Student: The target is a response regulatory domain-containing protein from Gammaproteobacteria: MNDNTNIIIVDDDPAHIALVKRNLSKCGLAKNITTFNSGQQVLDFVYNKGEFAEQSPPQQILILLDINMPGINGIEVLKTLKNQVASQHIPVIMLTTSDDPAEIDTCFQLGCNAYLVKPVEHQQFAEKIQELGHFLTATQIPRFVS

The starting antibody Fv is: VH: QVQLQESGPGLVAPSQSLSITCTVSGFSLTSYAVNWVRQPPGKGLEWLGMIQSKGDTHYNSALKSRLSISKDNSKSQVFLKMNSLHTDDTARYYCARLHLYLLDYWGQGTTVTVSS VL: DIVLTQSPASLSASVGETVTITCRASGNIDFYLAWYQQKQGKSPQLLVYYEDNLVDGVPSRFSGSGSGTQYSLKINSLQPDDFGSYYCQHEENNIVTFGGGTKLEIK

Computed backbone of the complex, before any changes:
Amino acid sequence: MNDNTNIIIVDDDPAHIALVKRNLSKCGLAKNITTFNSGQQVLDFVYNKGEFAEQSPPQQILILLDINMPGINGIEVLKTLKNQVASQHIPVIMLTTSDDPAEIDTCFQLGCNAYLVKPVEHQQFAEKIQELGHFLTATQIPRFVS
Amino acid sequence: QVQLQESGPGLVAPSQSLSITCTVSGFSLTSYAVNWVRQPPGKGLEWLGMIQSKGDTHYNSALKSRLSISKDNSKSQVFLKMNSLHTDDTARYYCARLHLYLLDYWGQGTTVTVSS
Amino acid sequence: DIVLTQSPASLSASVGETVTITCRASGNIDFYLAWYQQKQGKSPQLLVYYEDNLVDGVPSRFSGSGSGTQYSLKINSLQPDDFGSYYCQHEENNIVTFGGGTKLEIK
Repeated sequence: MNDNTNIIIVDDDPAHIALVKRNLSKCGLAKNITTFNSGQQVLDFVYNKGEFAEQSPPQQILILLDINMPGINGIEVLKTLKNQVASQHIPVIMLTTSDDPAEIDTCFQLGCNAYLVKPVEHQQFAEKIQELGHFLTATQIPRFVS
Repeated sequence: QVQLQESGPGLVAPSQSLSITCTVSGFSLTSYAVNWVRQPPGKGLEWLGMIQSKGDTHYNSALKSRLSISKDNSKSQVFLKMNSLHTDDTARYYCARLHLYLLDYWGQGTTVTVSS
Repeated sequence: DIVLTQSPASLSASVGETVTITCRASGNIDFYLAWYQQKQGKSPQLLVYYEDNLVDGVPSRFSGSGSGTQYSLKINSLQPDDFGSYYCQHEENNIVTFGGGTKLEIK
């Protein structure tokens, strides 16, 4: 994975954010991690709205997206991102507590690139994030068209 | 709203057994581990053990031979049993929810006095 | 097993002062350290997690720091409500460990 790729973590649980961020950093992915605690924040970031109105998003981003958030949930965020030409190429990995097969199917139909279920126990959760991080370091993520 | 509440005997004689019940609400025992922690008067916190969401138990090694933790998921109750009580077991006993590695919600605690 | 050594065991300070409490781990725990505040007669309450993250509602005069085996909790401009006991905590391999505690008293 290219050092210029920005990894975006979207989750309303600050303890989950901290665990994910720390374990990706252990895989050498510490550069350019951005975190949001709501669906609205990530949409505003991607589309240059609200507090991000005078900022362009990075050209290479990957989103780790939780489903269960108050307000705009992760399925709604995924649907919005994949229905717009400007954002539909952004890789989205669902990282969520839901293991419901119907939700998994819906997310893939909407165009997420992967779906990972968060383990309840933090050591298993950390291990899964390290596995994800190793996969990401072994892959090239091409530059997206702006 | 997440809540935990301990219920215990208050006063117990030495050499007897202690039984404390932790009743939880606002979360499922199938999703979170619950821990037992005690605090003798004027002293620090001592972890006793935990029961994980799937039922596995882990104990403080110094107390393991006297401790047993169990639960009833359908009643939202976790049980602590301690055998062969000493006066040194006098303490306030807490149950607390484990979220990741964090004890994020605690009960009010129940005081157990071990006295002749 | 990880052992947490907390210092000082007790500390006297006046309102408005700044104090620092330390927690030393017997091995590297990274940022998997939490701090708890316990006011007299109350249950412990989670205060700081993952080394430097404040629980919602905790005043910004509290700050955590550290890495590896050495961690600190700093309280700027002490208020009357800050007096009580403070504990650091770690969990690893389903074993929970507390530091010995620091009693913070009004001078």

Where do they meet?

Tutor: Mainly at two helical stretches of the target, around Leu19 and His122, with acidic Asp13 on a neighboring loop. All structures and outcomes here are computed rather than measured. Numbering is sequential along each chain; antibody residues are marked heavy or light, and the others are the target's.

Student: What happens with glutamine in place of light Phe31, leucine in place of light Tyr49 and serine in place of light Glu92?

Tutor: The mutant is inferior by the score, so the starting design remains the current lead. Light Gln31 hydrogen-bonds to Arg22 but loses Leu19, light Leu49 keeps Ala15 but loses Pro14, and light 92 stays peripheral. Reduced hydrophobic coverage may be the cost.

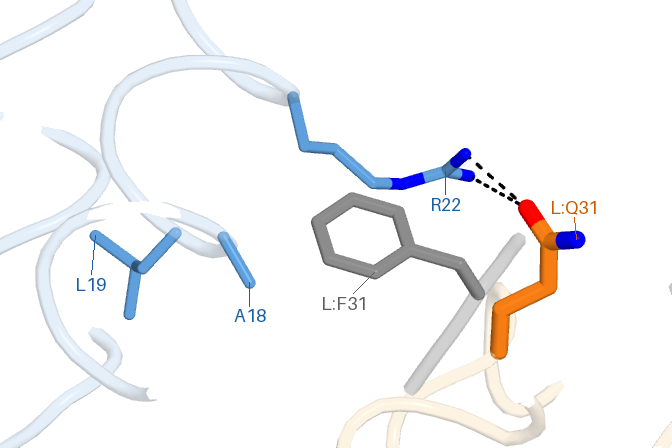
Glutamine (orange) in place of light Phe31 (gray), with target Ala18, Leu19 and Arg22 (blue). Here and below, any dashes link polar atoms that lie close in one sampled model; the text follows the consensus of the predictions, so the two can differ.

Student: And glycine in place of heavy Leu100, arginine in place of heavy Tyr101 and leucine in place of light Glu91?

Tutor: That is predicted to be strongly deleterious. Heavy Leu100 originally nestles among Ala15, His16, Leu19, His122 and Phe125, while the other two contact His122. The mutant cannot be placed reliably, so lost packing is only a guess.

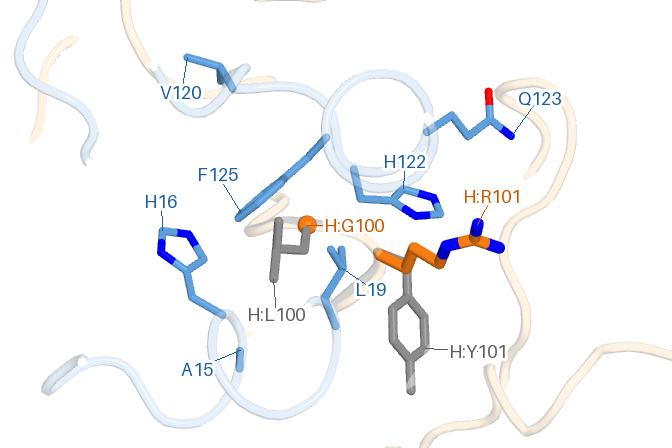
Glycine and arginine in place of heavy Leu100 and Tyr101, overlaid on the earlier pose near Leu19 and His122.

Student: What about glutamine in place of light Phe31, tryptophan in place of light Tyr32 and leucine in place of light Asn53?

Tutor: They are predicted to destabilize the complex greatly. Beforehand, light Phe31 covers Leu19 and Arg22, light Tyr32 hydrogen-bonds to Asn23, and light Asn53 grazes Ala18. The new arrangement is too uncertain to interpret.

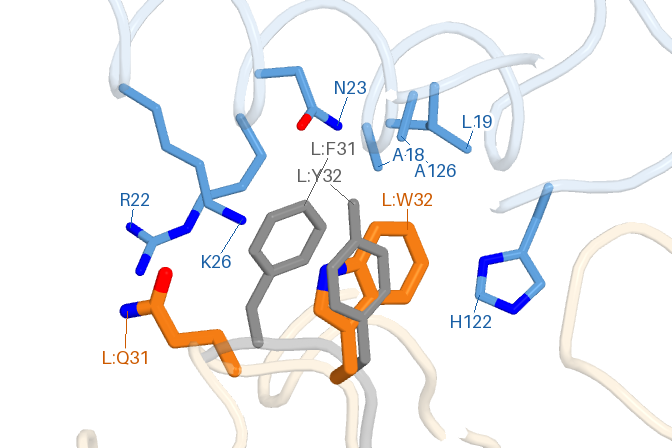
Tryptophan and glutamine in place of light Tyr32 and Phe31, overlaid on the earlier pose near Arg22 and Asn23.

Student: Asparagine in place of heavy Tyr101?

Tutor: It is predicted to be beneficial, giving a new current lead. Asparagine rests against His122 as tyrosine does, suggesting the ring is dispensable. Elsewhere, light Tyr49 gains a hydrogen bond to the Pro14 backbone, while heavy Gln52 loses one to Glu121.

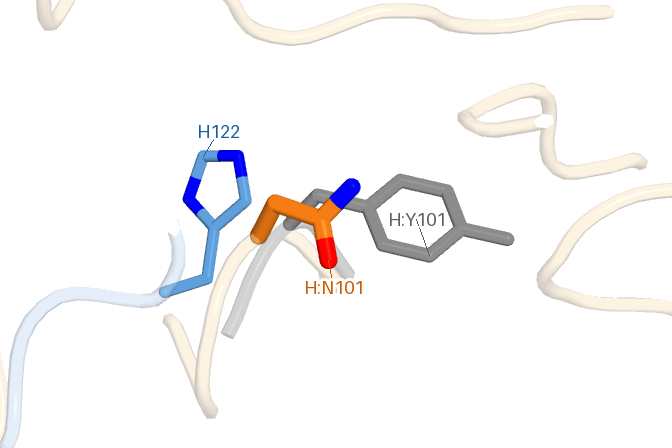
Asparagine in place of heavy Tyr101, beside His122.

Student: Arginine in place of heavy Leu102, asparagine in place of light Phe31 and phenylalanine in place of light Tyr49?

Tutor: By the score, this is far inferior. Phenylalanine lacks tyrosine's hydroxyl for bonding to Pro14, asparagine offers Leu19 no ring, and arginine brings charge to a position near Ala15. Without a dependable structure, these remain possible causes.

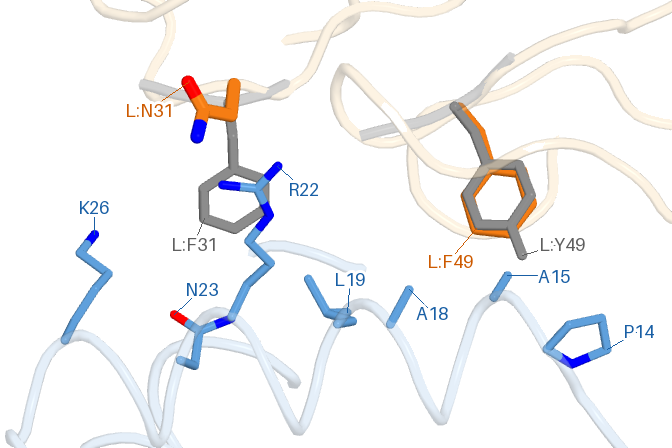
Phenylalanine and asparagine in place of light Tyr49 and Phe31, overlaid on the earlier pose near Pro14 and Leu19.

Student: How about proline in place of heavy Ser53, alanine in place of light Val55 and glycine in place of light Asn94?

Tutor: The trio is predicted to stabilize the complex and carries forward. None contacts the target steadily, and previously only light Asn94 brushes Glu121. Arg22 switches its salt bridge from light Asp52 to light Asp30, but the contacts don't explain the gain.

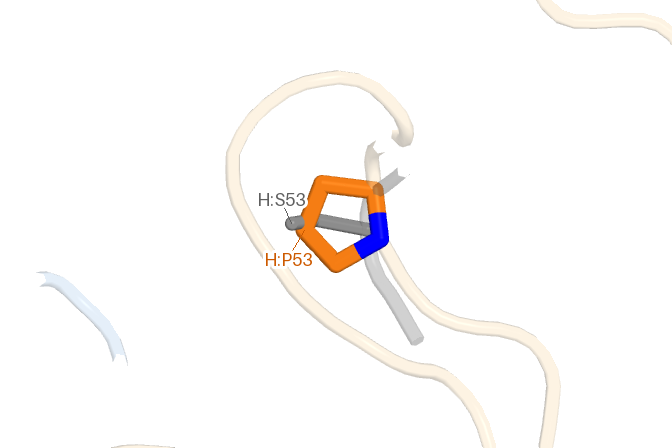
Proline in place of heavy Ser53, with no target residue close enough to draw.

Student: Serine in place of heavy Pro53, tyrosine in place of heavy Asn101 and leucine in place of light Tyr32?

Tutor: This combination is predicted to be severely deleterious. It reverses two retained substitutions and removes the light Tyr32 ring, which now lies against Leu19 and His122. No trustworthy pose emerges, and the effects cannot be separated.

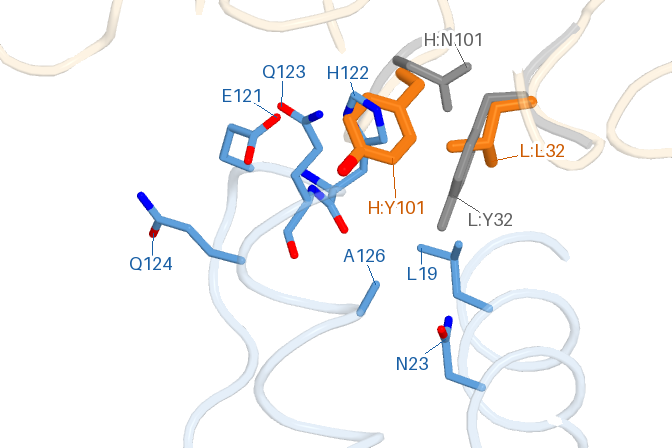
Leucine in place of light Tyr32 and tyrosine in place of heavy Asn101, overlaid on the earlier pose near Leu19 and His122.

Student: Phenylalanine in place of light Tyr32?

Tutor: It is far inferior by the score. The ring still meets Leu19 and His122 and adds Gln123. Only the hydroxyl is missing, so it appears important, although the contacts don't show why.

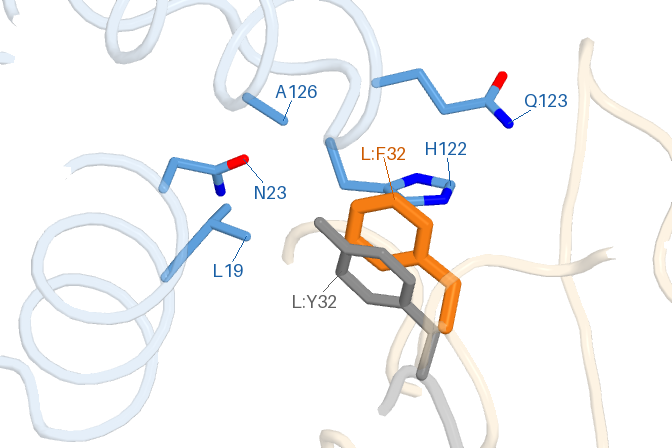
Phenylalanine in place of light Tyr32, near Leu19, His122 and Gln123.

Student: What of serine in place of heavy His99, glycine in place of heavy Asn101 and valine in place of light Ile95?

Tutor: Together they are predicted to be neutral, and the current lead stands. Heavy Ser99 keeps the Asp13 hydrogen bond and trades packing against His16 for another hydrogen bond. Heavy Gly101 nearly leaves His122, and light 95 has no steady contact either way. Heavy Tyr32 and heavy Arg97 engage Asp13, perhaps offsetting losses at Ala15 and Arg22.

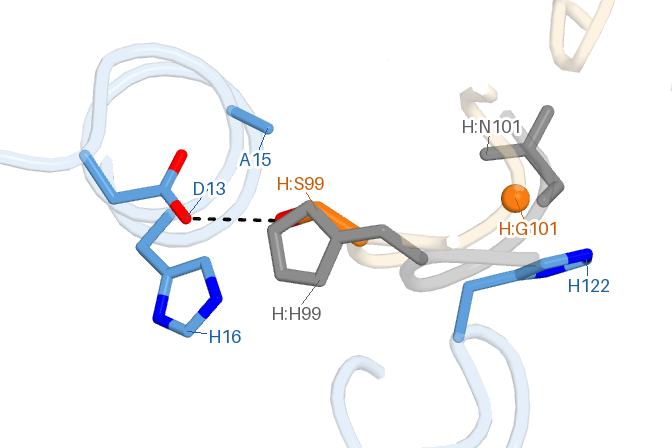
Serine and glycine in place of heavy His99 and Asn101, near Asp13, His16 and His122.

Student: Histidine in place of light Tyr32?

Tutor: That is predicted to destabilize the complex. Histidine adds a hydrogen bond to His122 but gives up Leu19, and light Asp30 loses its Arg22 salt bridge. Given phenylalanine's result, this position seems to prefer tyrosine's combination of a large ring and a polar tip.

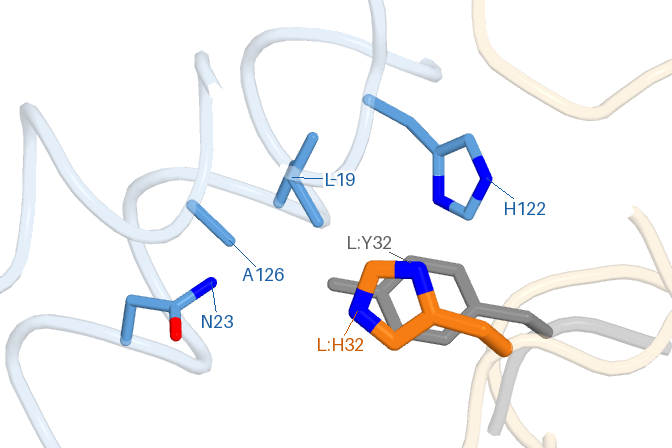
Histidine in place of light Tyr32, near Leu19 and His122.

Student: Serine in place of heavy His99, glycine in place of heavy Asn101 and isoleucine in place of heavy Leu102?

Tutor: Superior by the score, this becomes the current lead. Heavy Ser99 again bonds to Asp13 and His16, heavy Gly101 only skims His122, and heavy Ile102, like leucine, grazes Ala15. Heavy Ser31 and heavy Tyr32 gain hydrogen bonds to Thr97 and Asp13 respectively, and heavy Pro53 reaches Val120, possibly outweighing the salt bridges light Asp30 loses. The neutral mutant differs at both heavy 102 and light 95, so isoleucine cannot take sole credit.

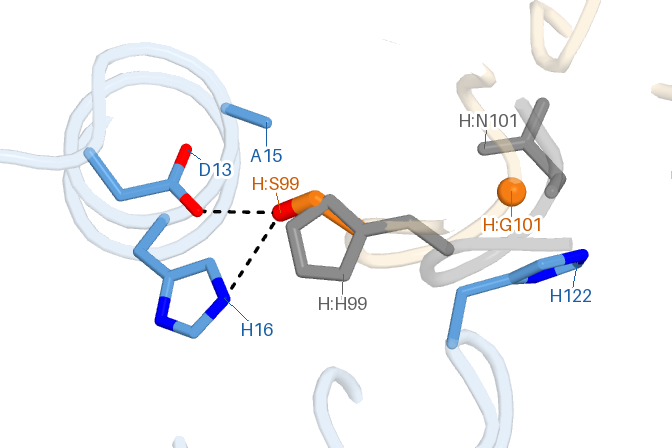
Serine and glycine in place of heavy His99 and Asn101, beside Asp13, His16 and His122.

Student: Threonine in place of heavy Tyr32, and tryptophan in place of both heavy Pro53 and light Phe31?

Tutor: The set is predicted to be highly deleterious. Heavy Trp53 extends from Val120 to Thr97 and Pro119, but heavy Thr32 loses Asp13, light Trp31 swaps Leu19 for Lys26, and heavy Ser31 loses its Thr97 bond. Extra bulk apparently cannot replace those contacts.

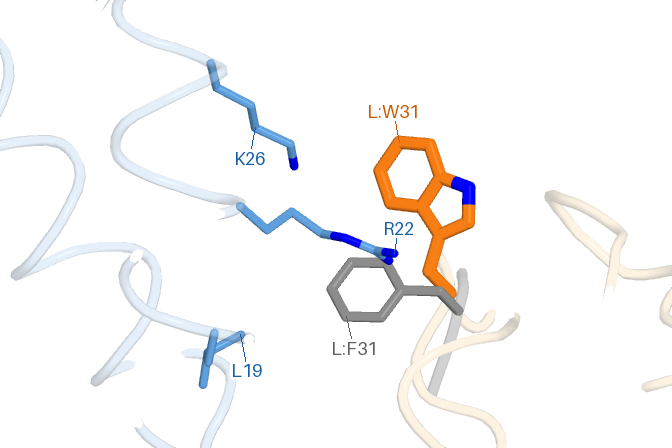
Tryptophan in place of light Phe31, near Leu19, Arg22 and Lys26.

Student: And alanine in place of heavy Leu100, arginine in place of light Tyr50 and histidine in place of light Asn93?

Tutor: These are predicted to destabilize the complex severely. Alanine reaches only Ala15, abandoning His16, Leu19, His122 and Phe125. Arginine keeps Leu19 but loses Ala15 and Ala18, while light 93 stays marginal. Uncovering the hydrophobic patch is a likely cause.

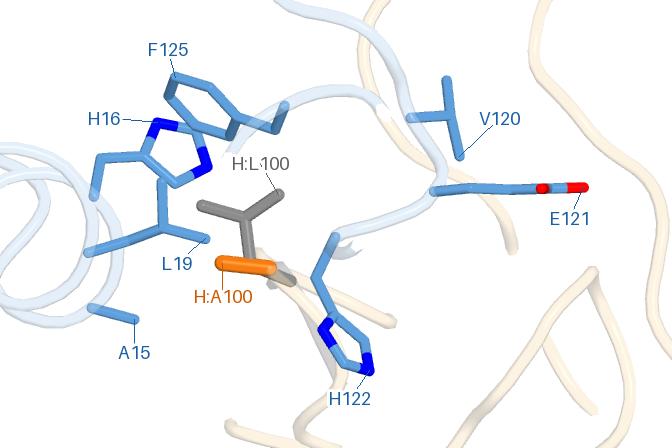
Alanine in place of heavy Leu100, near Ala15, Leu19 and Phe125.

Student: Glycine in place of light Asn53?

Tutor: The score rates it far inferior. Only a glancing contact with Arg22 disappears, and neighbors gain bonds to that arginine, so the contacts offer little explanation. Glycine might loosen the loop.

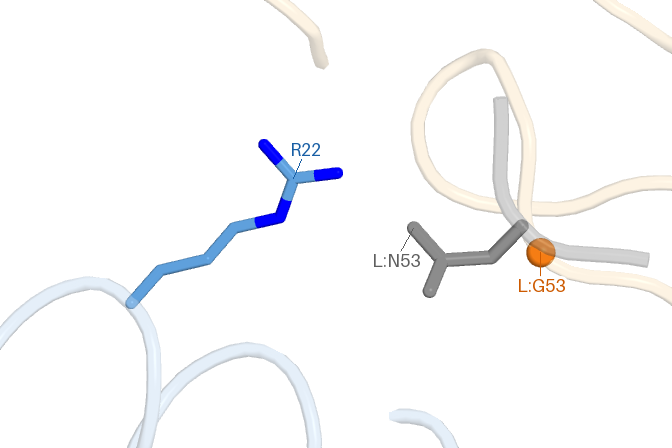
Glycine in place of light Asn53, near Arg22.

Student: Methionine in place of light Tyr50?

Tutor: It is predicted to be strongly deleterious. Methionine keeps Ala18 and Leu19 but exchanges Ala15 for Arg22, while the heavy chain loses bonds to Asp13, Thr97 and Asp99 and gains contact with Val120. The flat ring may help orient the whole Fv.

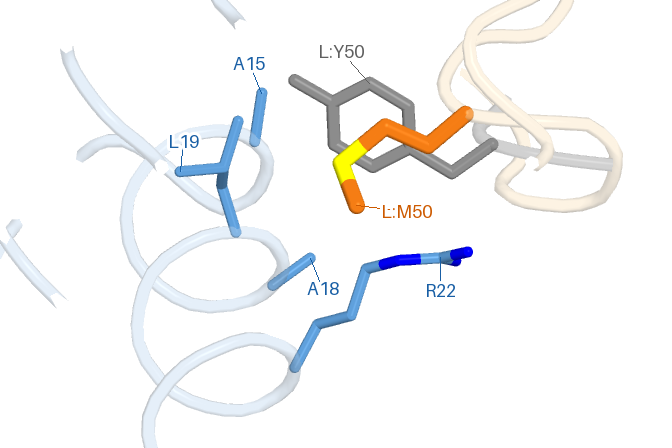
Methionine in place of light Tyr50, near Ala15, Ala18, Leu19 and Arg22.

Student: Threonine in place of heavy Ser99, valine in place of heavy Leu100 and methionine in place of light Tyr49?

Tutor: This mutant is predicted to destabilize the complex greatly. All three positions keep their partners and add some packing, but heavy Arg97 loses its Asp13 salt bridge. Adjacent beta-branched residues might strain the loop, though no substitution is isolated.

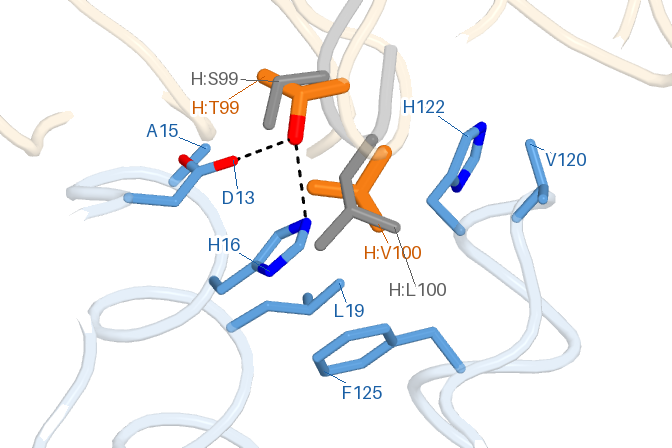
Valine and threonine in place of heavy Leu100 and Ser99, near Asp13, His16 and Leu19.

Student: Which design is best overall?

Tutor: The one with heavy Pro53, Ser99, Gly101 and Ile102, plus light Ala55 and Gly94. It has a confidently modelled interface and is far superior to the start by the score: VH: QVQLQESGPGLVAPSQSLSITCTVSGFSLTSYAVNWVRQPPGKGLEWLGMIQPKGDTHYNSALKSRLSISKDNSKSQVFLKMNSLHTDDTARYYCARLSLGILDYWGQGTTVTVSS VL: DIVLTQSPASLSASVGETVTITCRASGNIDFYLAWYQQKQGKSPQLLVYYEDNLADGVPSRFSGSGSGTQYSLKINSLQPDDFGSYYCQHEENGIVTFGGGTKLEIK

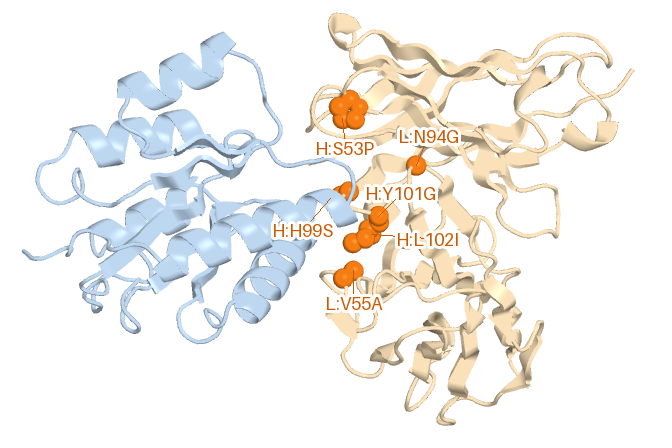
The final complex, target pale blue and binder pale orange, with side chains changed from the start as orange spheres.

Student: What does this target want from a binder?

Tutor: The predictions favor hydrophobic cover around Leu19: leucine at heavy 100, phenylalanine at light 31, and tyrosines at light 32 and 50, with light Tyr49 against Pro14. Around Asp13 they favor hydrogen-bond donors and positive charge, from heavy Tyr32, Ser99 and Arg97. Heavy Ser31 and heavy Lys54 add polar links to Thr97 and Asp99, and heavy 101 can be small. They disfavor replacing light Tyr32 or Tyr50, even with phenylalanine at light 32, as well as glycine at light 53 and combinations that shrink heavy Leu100 or replace light Phe31.